Reshaping a nanobody against a bacterial metallopeptidase domain

A glutamate on a helix stood out in the binding site of this target, a bacterial metallopeptidase domain-containing protein. The framework, CDR2 and CDR3 of the starting design, a 120-residue nanobody, all converged on it. Every structure and binding outcome described here was computed, and none was measured.

Target sequence: MAPPVDPPAFVNIGGKRIPVVVVDAMPGRLAEYDPEKRKIKILRELLQDKQVFRDTLVHEVIHCALDLAGISFNTSGVLSEKIEEQVVTAVETLAAPAIIRVWRI

Starting nanobody: DVQLVESGGGLVQPGGSLRLSCAASGDTSSINGMGWYRQAPGKQRELVATIWRNGNTDYADSVKGRFTISRDNAKNTVYLQMNSLRPEDTAVYYCNAIVWDPDRGYQRYWGQGTLVTVSS

Predicted complex (target, then binder):
Amino acid sequence: MAPPVDPPAFVNIGGKRIPVVVVDAMPGRLAEYDPEKRKIKILRELLQDKQVFRDTLVHEVIHCALDLAGISFNTSGVLSEKIEEQVVTAVETLAAPAIIRVWRI
Amino acid sequence: DVQLVESGGGLVQPGGSLRLSCAASGDTSSINGMGWYRQAPGKQRELVATIWRNGNTDYADSVKGRFTISRDNAKNTVYLQMNSLRPEDTAVYYCNAIVWDPDRGYQRYWGQGTLVTVSS
Repeated sequence: MAPPVDPPAFVNIGGKRIPVVVVDAMPGRLAEYDPEKRKIKILRELLQDKQVFRDTLVHEVIHCALDLAGISFNTSGVLSEKIEEQVVTAVETLAAPAIIRVWRI
Repeated sequence: DVQLVESGGGLVQPGGSLRLSCAASGDTSSINGMGWYRQAPGKQRELVATIWRNGNTDYADSVKGRFTISRDNAKNTVYLQMNSLRPEDTAVYYCNAIVWDPDRGYQRYWGQGTLVTVSS
């Protein structure tokens, strides 16, 4: 049985410290980025699976980046909600592994 | 999509046992966790147990030591063995799965629910 993830207390995004708050319940979602309070909430249940936790946290980090850039559907309407989710998922799954590899050169 | 079908609910006396089953079908290769929530009348749906792909389990404090979640990967089925049942365990038990969706990330899918009644 693998140990639960020890989550970071915050992540640095665009020079800002964004809190990562573990919660016991969240209706309808596994995690969320709250643009008003600039924090990420993630269900405690997810700490039991490192892959799910990491991928879910990355997903919310990207939402935060789009908010800070002023293009999130919540801030400017430049992105529709549907398109924003597609962009976030594409960056998470397609681009992030390549970025990590490039940064290791 | 993933479809979840529960079975095994029923009426049982306090101190008795039941075994719930949940069979998953559809895009099951994308399932990362499966488990059970329950909802008693007038209450919010609450976590009972989850089993993750890596084998880790998570239980509500109220059921630890009495309930056991297990998985048969060949059948895409999870089981909840419920022992030492109490009237407070009376609820509709919902199977759920945490599934990767390429457009939306991880999402939770729900079954239809199966009623468990613990009463003398």

Numbering runs sequentially along each chain, without an antibody scheme. That glutamate, target Glu45, formed hydrogen bonds with binder Tyr37 and Thr50 and a salt bridge with binder Arg108. Each round mutated the running best, so mutated residues always belong to the binder and their contact partners to the target.

Round 1 combined R53N and N56M in CDR2 with Y106D in CDR3. Arg53 had grazed target Asp49, Asn56 had hydrogen-bonded to the backbone of Ala2 and Gln48, and Tyr106 had lain against Val52 and bonded to Asp55. As a result of these mutations, predicted affinity fell sharply. No reliable pose emerged, and repulsion between the new aspartate and target Asp55 was one possible cause.

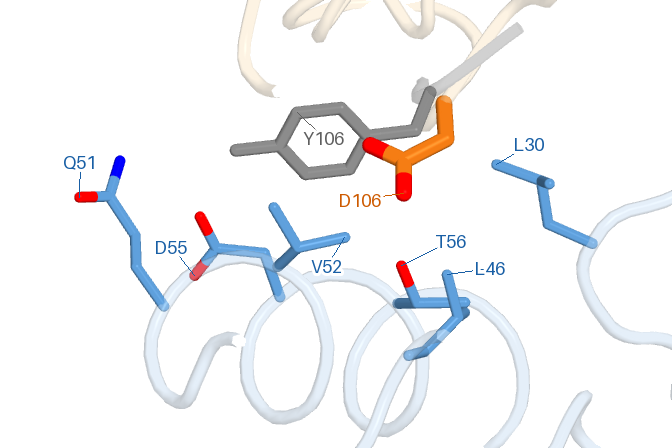
Y106D is overlaid on the earlier pose near target Val52 and Asp55, with the old side chain gray, the new one orange and target residues blue. Here and below, any dashes link polar atoms that lie close in one sampled model; some don't hold up in repeat predictions, and the text doesn't count them.

Round 2 made D58Y in CDR2, where Asp58 had rested against target Gln48. The variant outperformed the starting design in predicted binding and became the running best. Tyr58 spread across target Arg44, Glu45 and Gln48, and binder Trp52 gained a hydrogen bond to the Glu45 backbone. Tyrosine probably helped by covering more helix while removing a negative charge near Glu45.

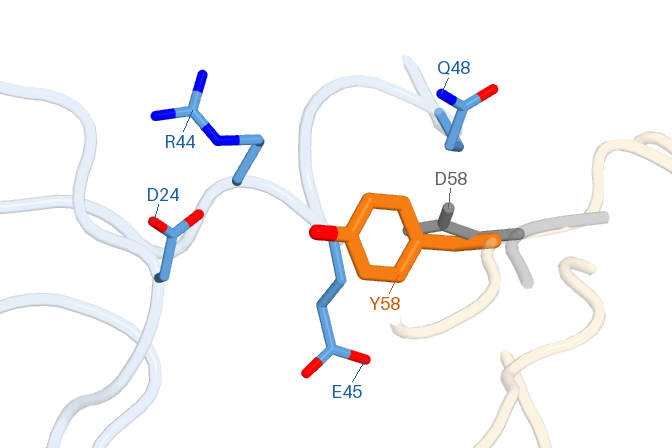
D58Y is shown with target Arg44, Glu45 and Gln48.

Round 3 paired N32R in CDR1 with Y106D. Asn32 had touched target Val52, while Tyr106 had contacted Leu30, Val52 and Asp55. Against the running best, the pair was predicted to be far worse. It could not be placed with confidence. The recurrence of Y106D cast suspicion on that mutation, although it was never tested alone.

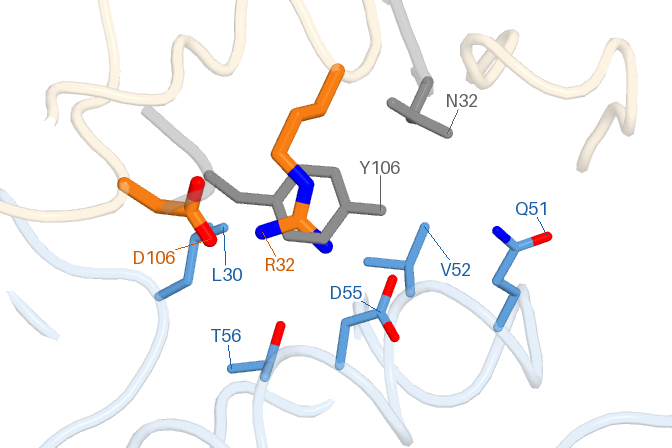
Y106D and N32R are shown with target Leu30, Val52 and Asp55.

Round 4 introduced T50P and T57Y in CDR2. Thr50 had hydrogen-bonded to target Glu45, and Thr57 had only brushed Met1 and Gln48. With these mutations, the modelled association seemed to deteriorate greatly, and the pose was uncertain. Proline lacks threonine's hydroxyl and can distort a strand, which may explain the loss, though Tyr57 could also have contributed.

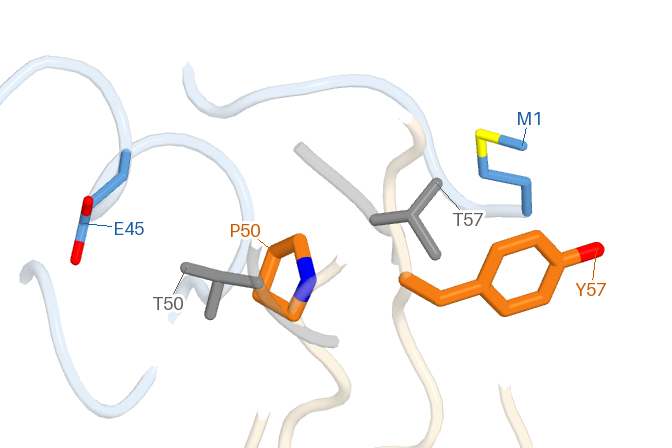
T57Y and T50P are shown with target Met1 and Glu45.

Round 5 tried N56D and Y58F. Asn56 had bonded to target Gln48 and the Ala2 backbone, and Tyr58 had covered Arg44, Glu45 and Gln48. This variant's predicted binding was far weaker than that of the running best, with no dependable pose. Aspartate cannot donate hydrogen bonds as asparagine does, a plausible cost that could not be separated from losing the tyrosine hydroxyl.

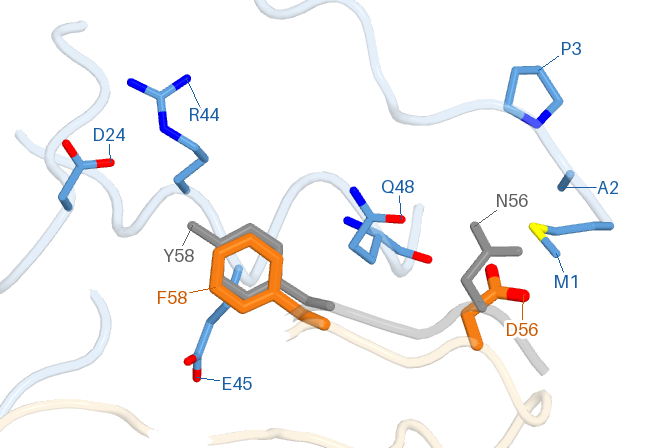
N56D and Y58F are shown with target Ala2, Arg44, Glu45 and Gln48.

Round 6 made W52M alone in CDR2. Trp52 had lain across target Glu45, Leu46, Gln48, Asp49 and Val52. As a result, predicted affinity decreased, and the binder had no convincing placement. Flexible methionine probably could not replace a flat, rigid ring against this stretch of the target.

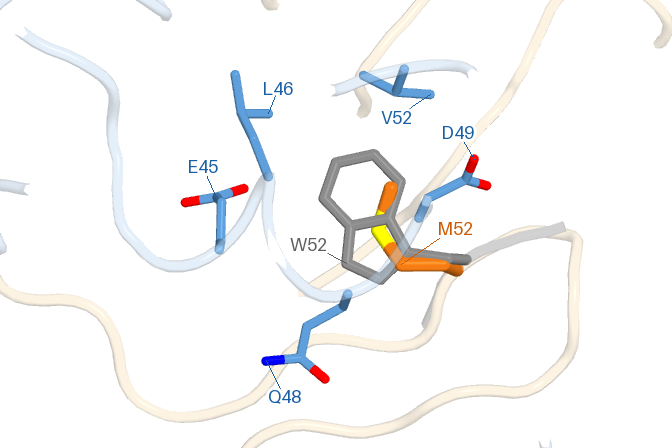
W52M is shown with target Glu45, Leu46, Gln48, Asp49 and Val52.

Round 7 changed the same tryptophan with W52F and added W100K in CDR3, where Trp100 had leaned on target Glu92 and Thr93. The variant far outperformed the running best in predicted binding, and both mutations were kept. Phe52 retained most of the old packing, Lys100 formed a salt bridge with target Asp55, and binder Tyr106 moved its hydrogen bond from Asp55 to Gln51. A positive charge plausibly suited this acidic patch, but neither mutation could be credited alone.

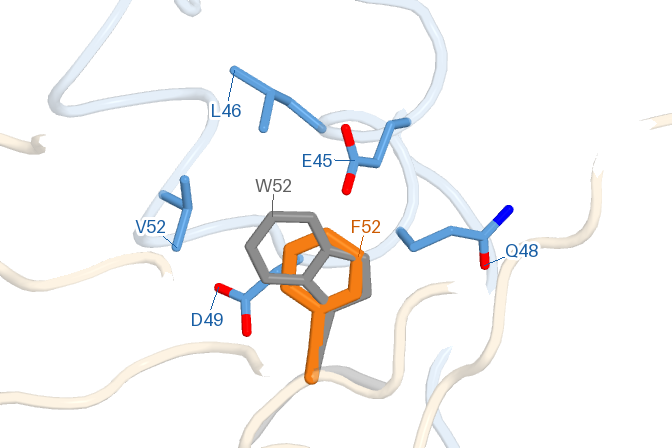
W52F is shown with target Glu45, Leu46, Gln48, Asp49 and Val52.

Round 8 combined F52Y with R104H in CDR3. Phe52 had contacted target Glu45, Leu46, Gln48 and Asp49, while Arg104 had skimmed His59, Glu85 and Thr89. Compared with the running best, the prediction was far worse. Tyr52 gained hydrogen bonds to Glu45 but lost Leu46, and His104 stayed peripheral. Accommodating the hydroxyl may have cost more than its bonds returned.

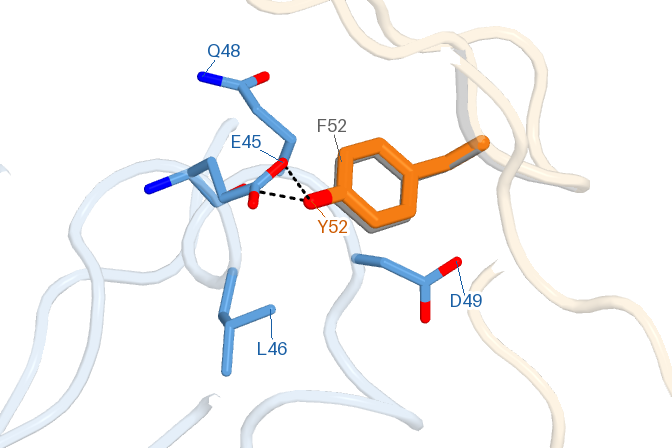
F52Y is shown with target Glu45, Leu46, Gln48 and Asp49.

Round 9 placed K100F, D101Y and Y106H in CDR3. Lys100 had paired with target Asp55, Asp101 had grazed Thr89, and Tyr106 had bonded to Gln51. With these mutations, the computed association seemed to deteriorate. Phe100 met target Thr93, but the salt bridge and the Gln51 bond disappeared, as did binder Asp103's backbone bond to Thr89. Those polar losses probably outweighed the new packing.

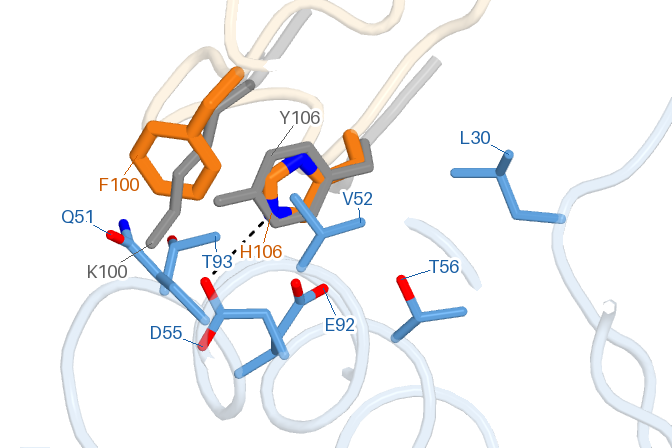
Y106H and K100F are shown with target Gln51, Asp55 and Thr93.

Round 10 joined Y106F to R108S in CDR3. Tyr106 had bonded to target Gln51, and Arg108 had paired with Glu45. This variant's predicted binding was much weaker than that of the running best. Phe106 lost the hydrogen bond but still lay against Val52 and Asp55, whereas Ser108 scarcely reached Leu30. The missing Glu45 salt bridge was the likelier cause.

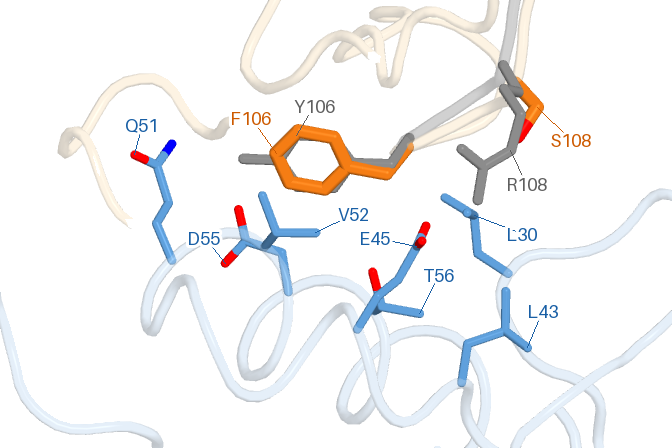
Y106F and R108S are shown with target Leu30, Glu45, Val52 and Asp55.

Round 11 brought in F52S and N56T. Phe52 had covered the patch around target Leu46, and Asn56 had held the backbone of Ala2 and Gln48. As a result, expected affinity dropped steeply, and no trustworthy pose remained. Serine offers little packing surface, and threonine may have been too short to replace the amide.

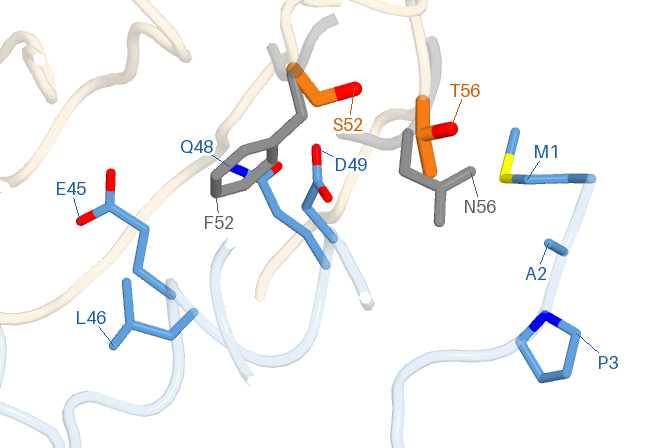
F52S and N56T are shown with target Ala2, Glu45, Leu46 and Gln48.

Round 12 tested Y58D with R104I. Tyr58 had spanned target Arg44, Glu45 and Gln48, and Arg104 had sat loosely near Glu85. The variant underperformed the running best in predicted binding. Asp58 formed a salt bridge with Arg44, while Ile104 touched Glu85 and bonded through its backbone to Thr89. These gains apparently did not make up for losing tyrosine, consistent with round 2.

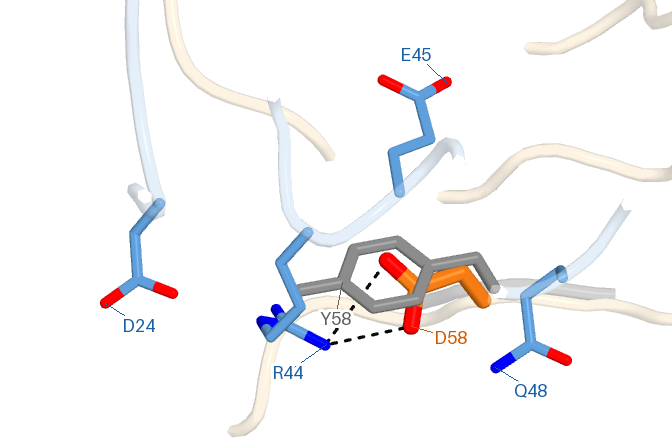
Y58D is shown with target Arg44, Glu45 and Gln48.

Round 13 paired F52Y with T57H. Phe52 had rested on the patch around target Leu46, and Thr57 had brushed Gln48. Set against the running best, the pair was computed to be far worse. Tyr52 again bonded to Glu45 and lost Leu46, while His57 made little contact. The same result with a different companion mutation pointed toward the added hydroxyl, without proving it responsible.

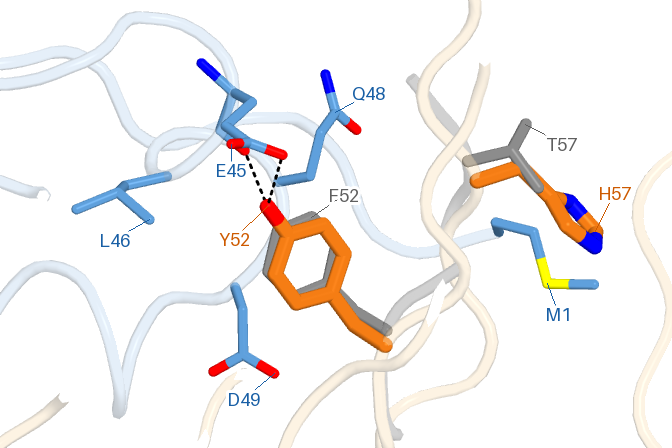
F52Y and T57H are shown with target Met1, Glu45, Leu46 and Gln48.

Round 14 made I98L, P102G and D103R in CDR3. Ile98 had lightly touched target Leu30, Glu45, Leu46 and Val52, Pro102 had grazed Thr89, and Asp103's backbone had bonded to Thr89. With these mutations, the modelled association seemed to weaken. Leu98 settled against Leu30 and Val52, but the Thr89 bond was lost. Replacing proline with glycine may also have loosened the loop.

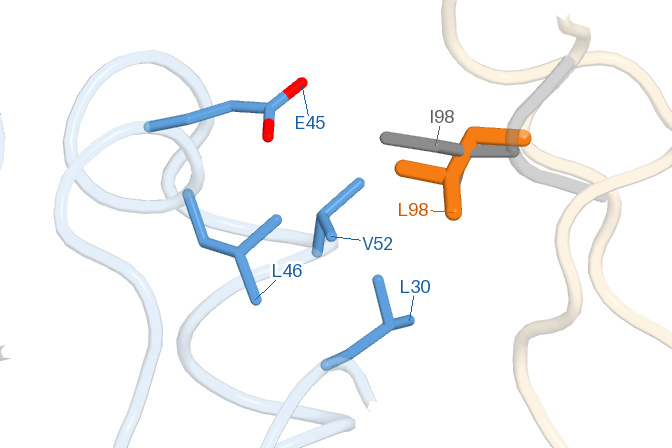
I98L is shown with target Leu30, Glu45, Leu46 and Val52.

Round 15 applied I98V and P102L to the same lightly engaged isoleucine and proline. This variant's predicted binding was weaker than that of the running best. Val98 only skimmed target Leu30, and Leu102 hardly met Thr89 and Thr93. The contacts did not explain the decline.

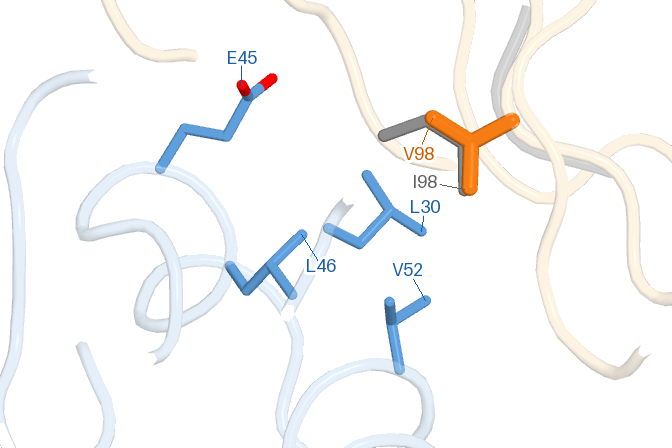
I98V is shown with target Leu30, Glu45, Leu46 and Val52.

Round 16 combined D103N, G105P and Y106F in CDR3. Asp103's backbone had bonded to target Thr89, Gly105 had grazed Thr89 and Glu92, and Tyr106 had bonded to Gln51. As a result of these mutations, predicted affinity increased, and all three were carried forward. Both bonds were lost, but Pro105 nestled against His59 and Thr89, and Phe106 against Gln51, Val52 and Asp55. Binder Asn56 also gained a bond to target Gln48. Added packing and a stiffer loop may have helped, though no mutation was isolated.

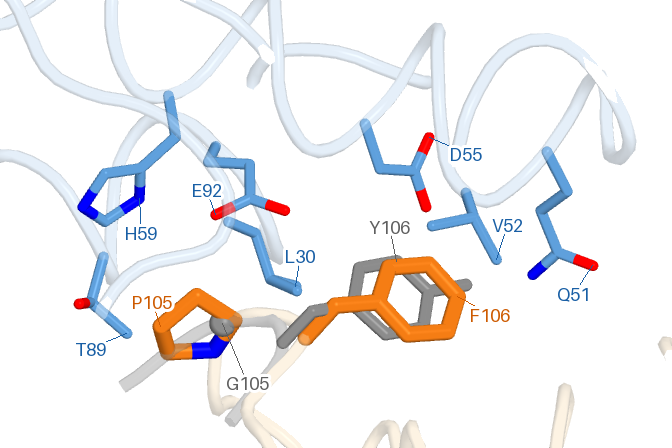
Y106F and G105P are shown with target Gln51, Val52, Asp55, His59 and Thr89.

Round 17 tried F52M, N56F and P105H. Phe52 had contacted target Glu45, Gln48 and Asp49, Asn56 had bonded to Ala2 and Gln48, and Pro105 had met His59 and Thr89. The variant greatly underperformed the running best in predicted binding, and its pose was unresolved. Methionine at position 52 had already fared poorly alone, and losing the amide and the proline may have compounded that.

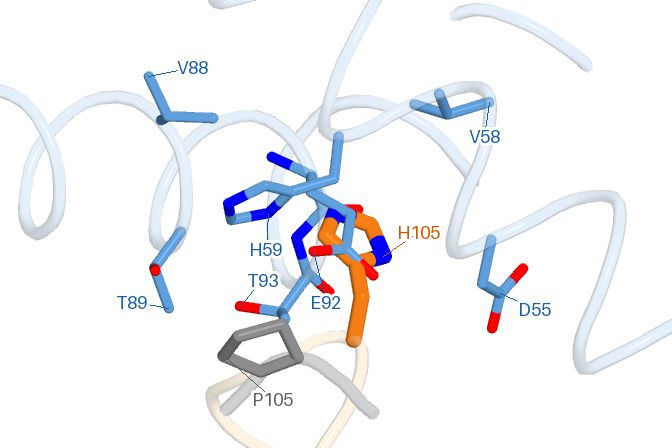
P105H is overlaid on the earlier pose near target His59 and Thr89.

The best design overall came from round 16. It carried W52F, D58Y, W100K, D103N, G105P and Y106F, had a confidently modelled interface, and was predicted to bind far better than the start.

Final nanobody: DVQLVESGGGLVQPGGSLRLSCAASGDTSSINGMGWYRQAPGKQRELVATIFRNGNTYYADSVKGRFTISRDNAKNTVYLQMNSLRPEDTAVYYCNAIVKDPNRPFQRYWGQGTLVTVSS

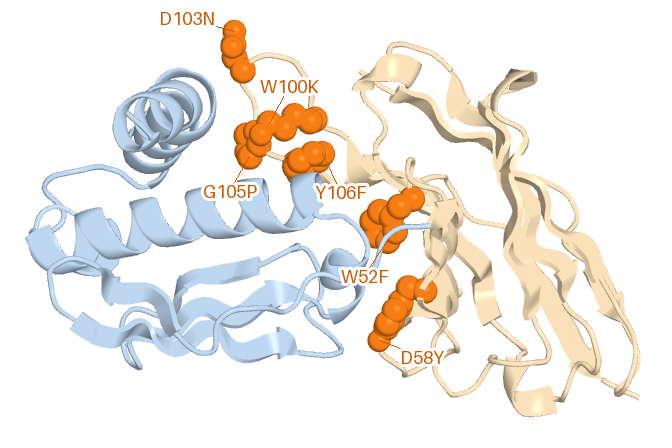
The final complex shows the target in pale blue and the binder in pale orange, with side chains that differ from the start as orange spheres.

The predictions favored a binder that met this target's acidic residues with positive charges and hydrogen-bond donors. Binder Arg108 and Thr50 engaged target Glu45, and binder Lys100 bridged to target Asp55 and Glu92. Binder Asn56 supplied a small amide for the target backbone at Ala2 and Gln48. Along the target's helices, the models preferred rings on the binder: phenylalanine at 52, tyrosine at 58, phenylalanine or tyrosine at 106, and proline at 105 as part of the revised CDR3.

The predictions disfavored methionine at binder position 52 and aspartate at 58. On the less direct evidence of combined mutations, they also argued against tyrosine or serine at 52, aspartate at 106, proline at 50, and giving up Asn56, Lys100 or Arg108. Variants that gained polar bonds while losing ring packing at 52 or 58 were predicted to bind less well.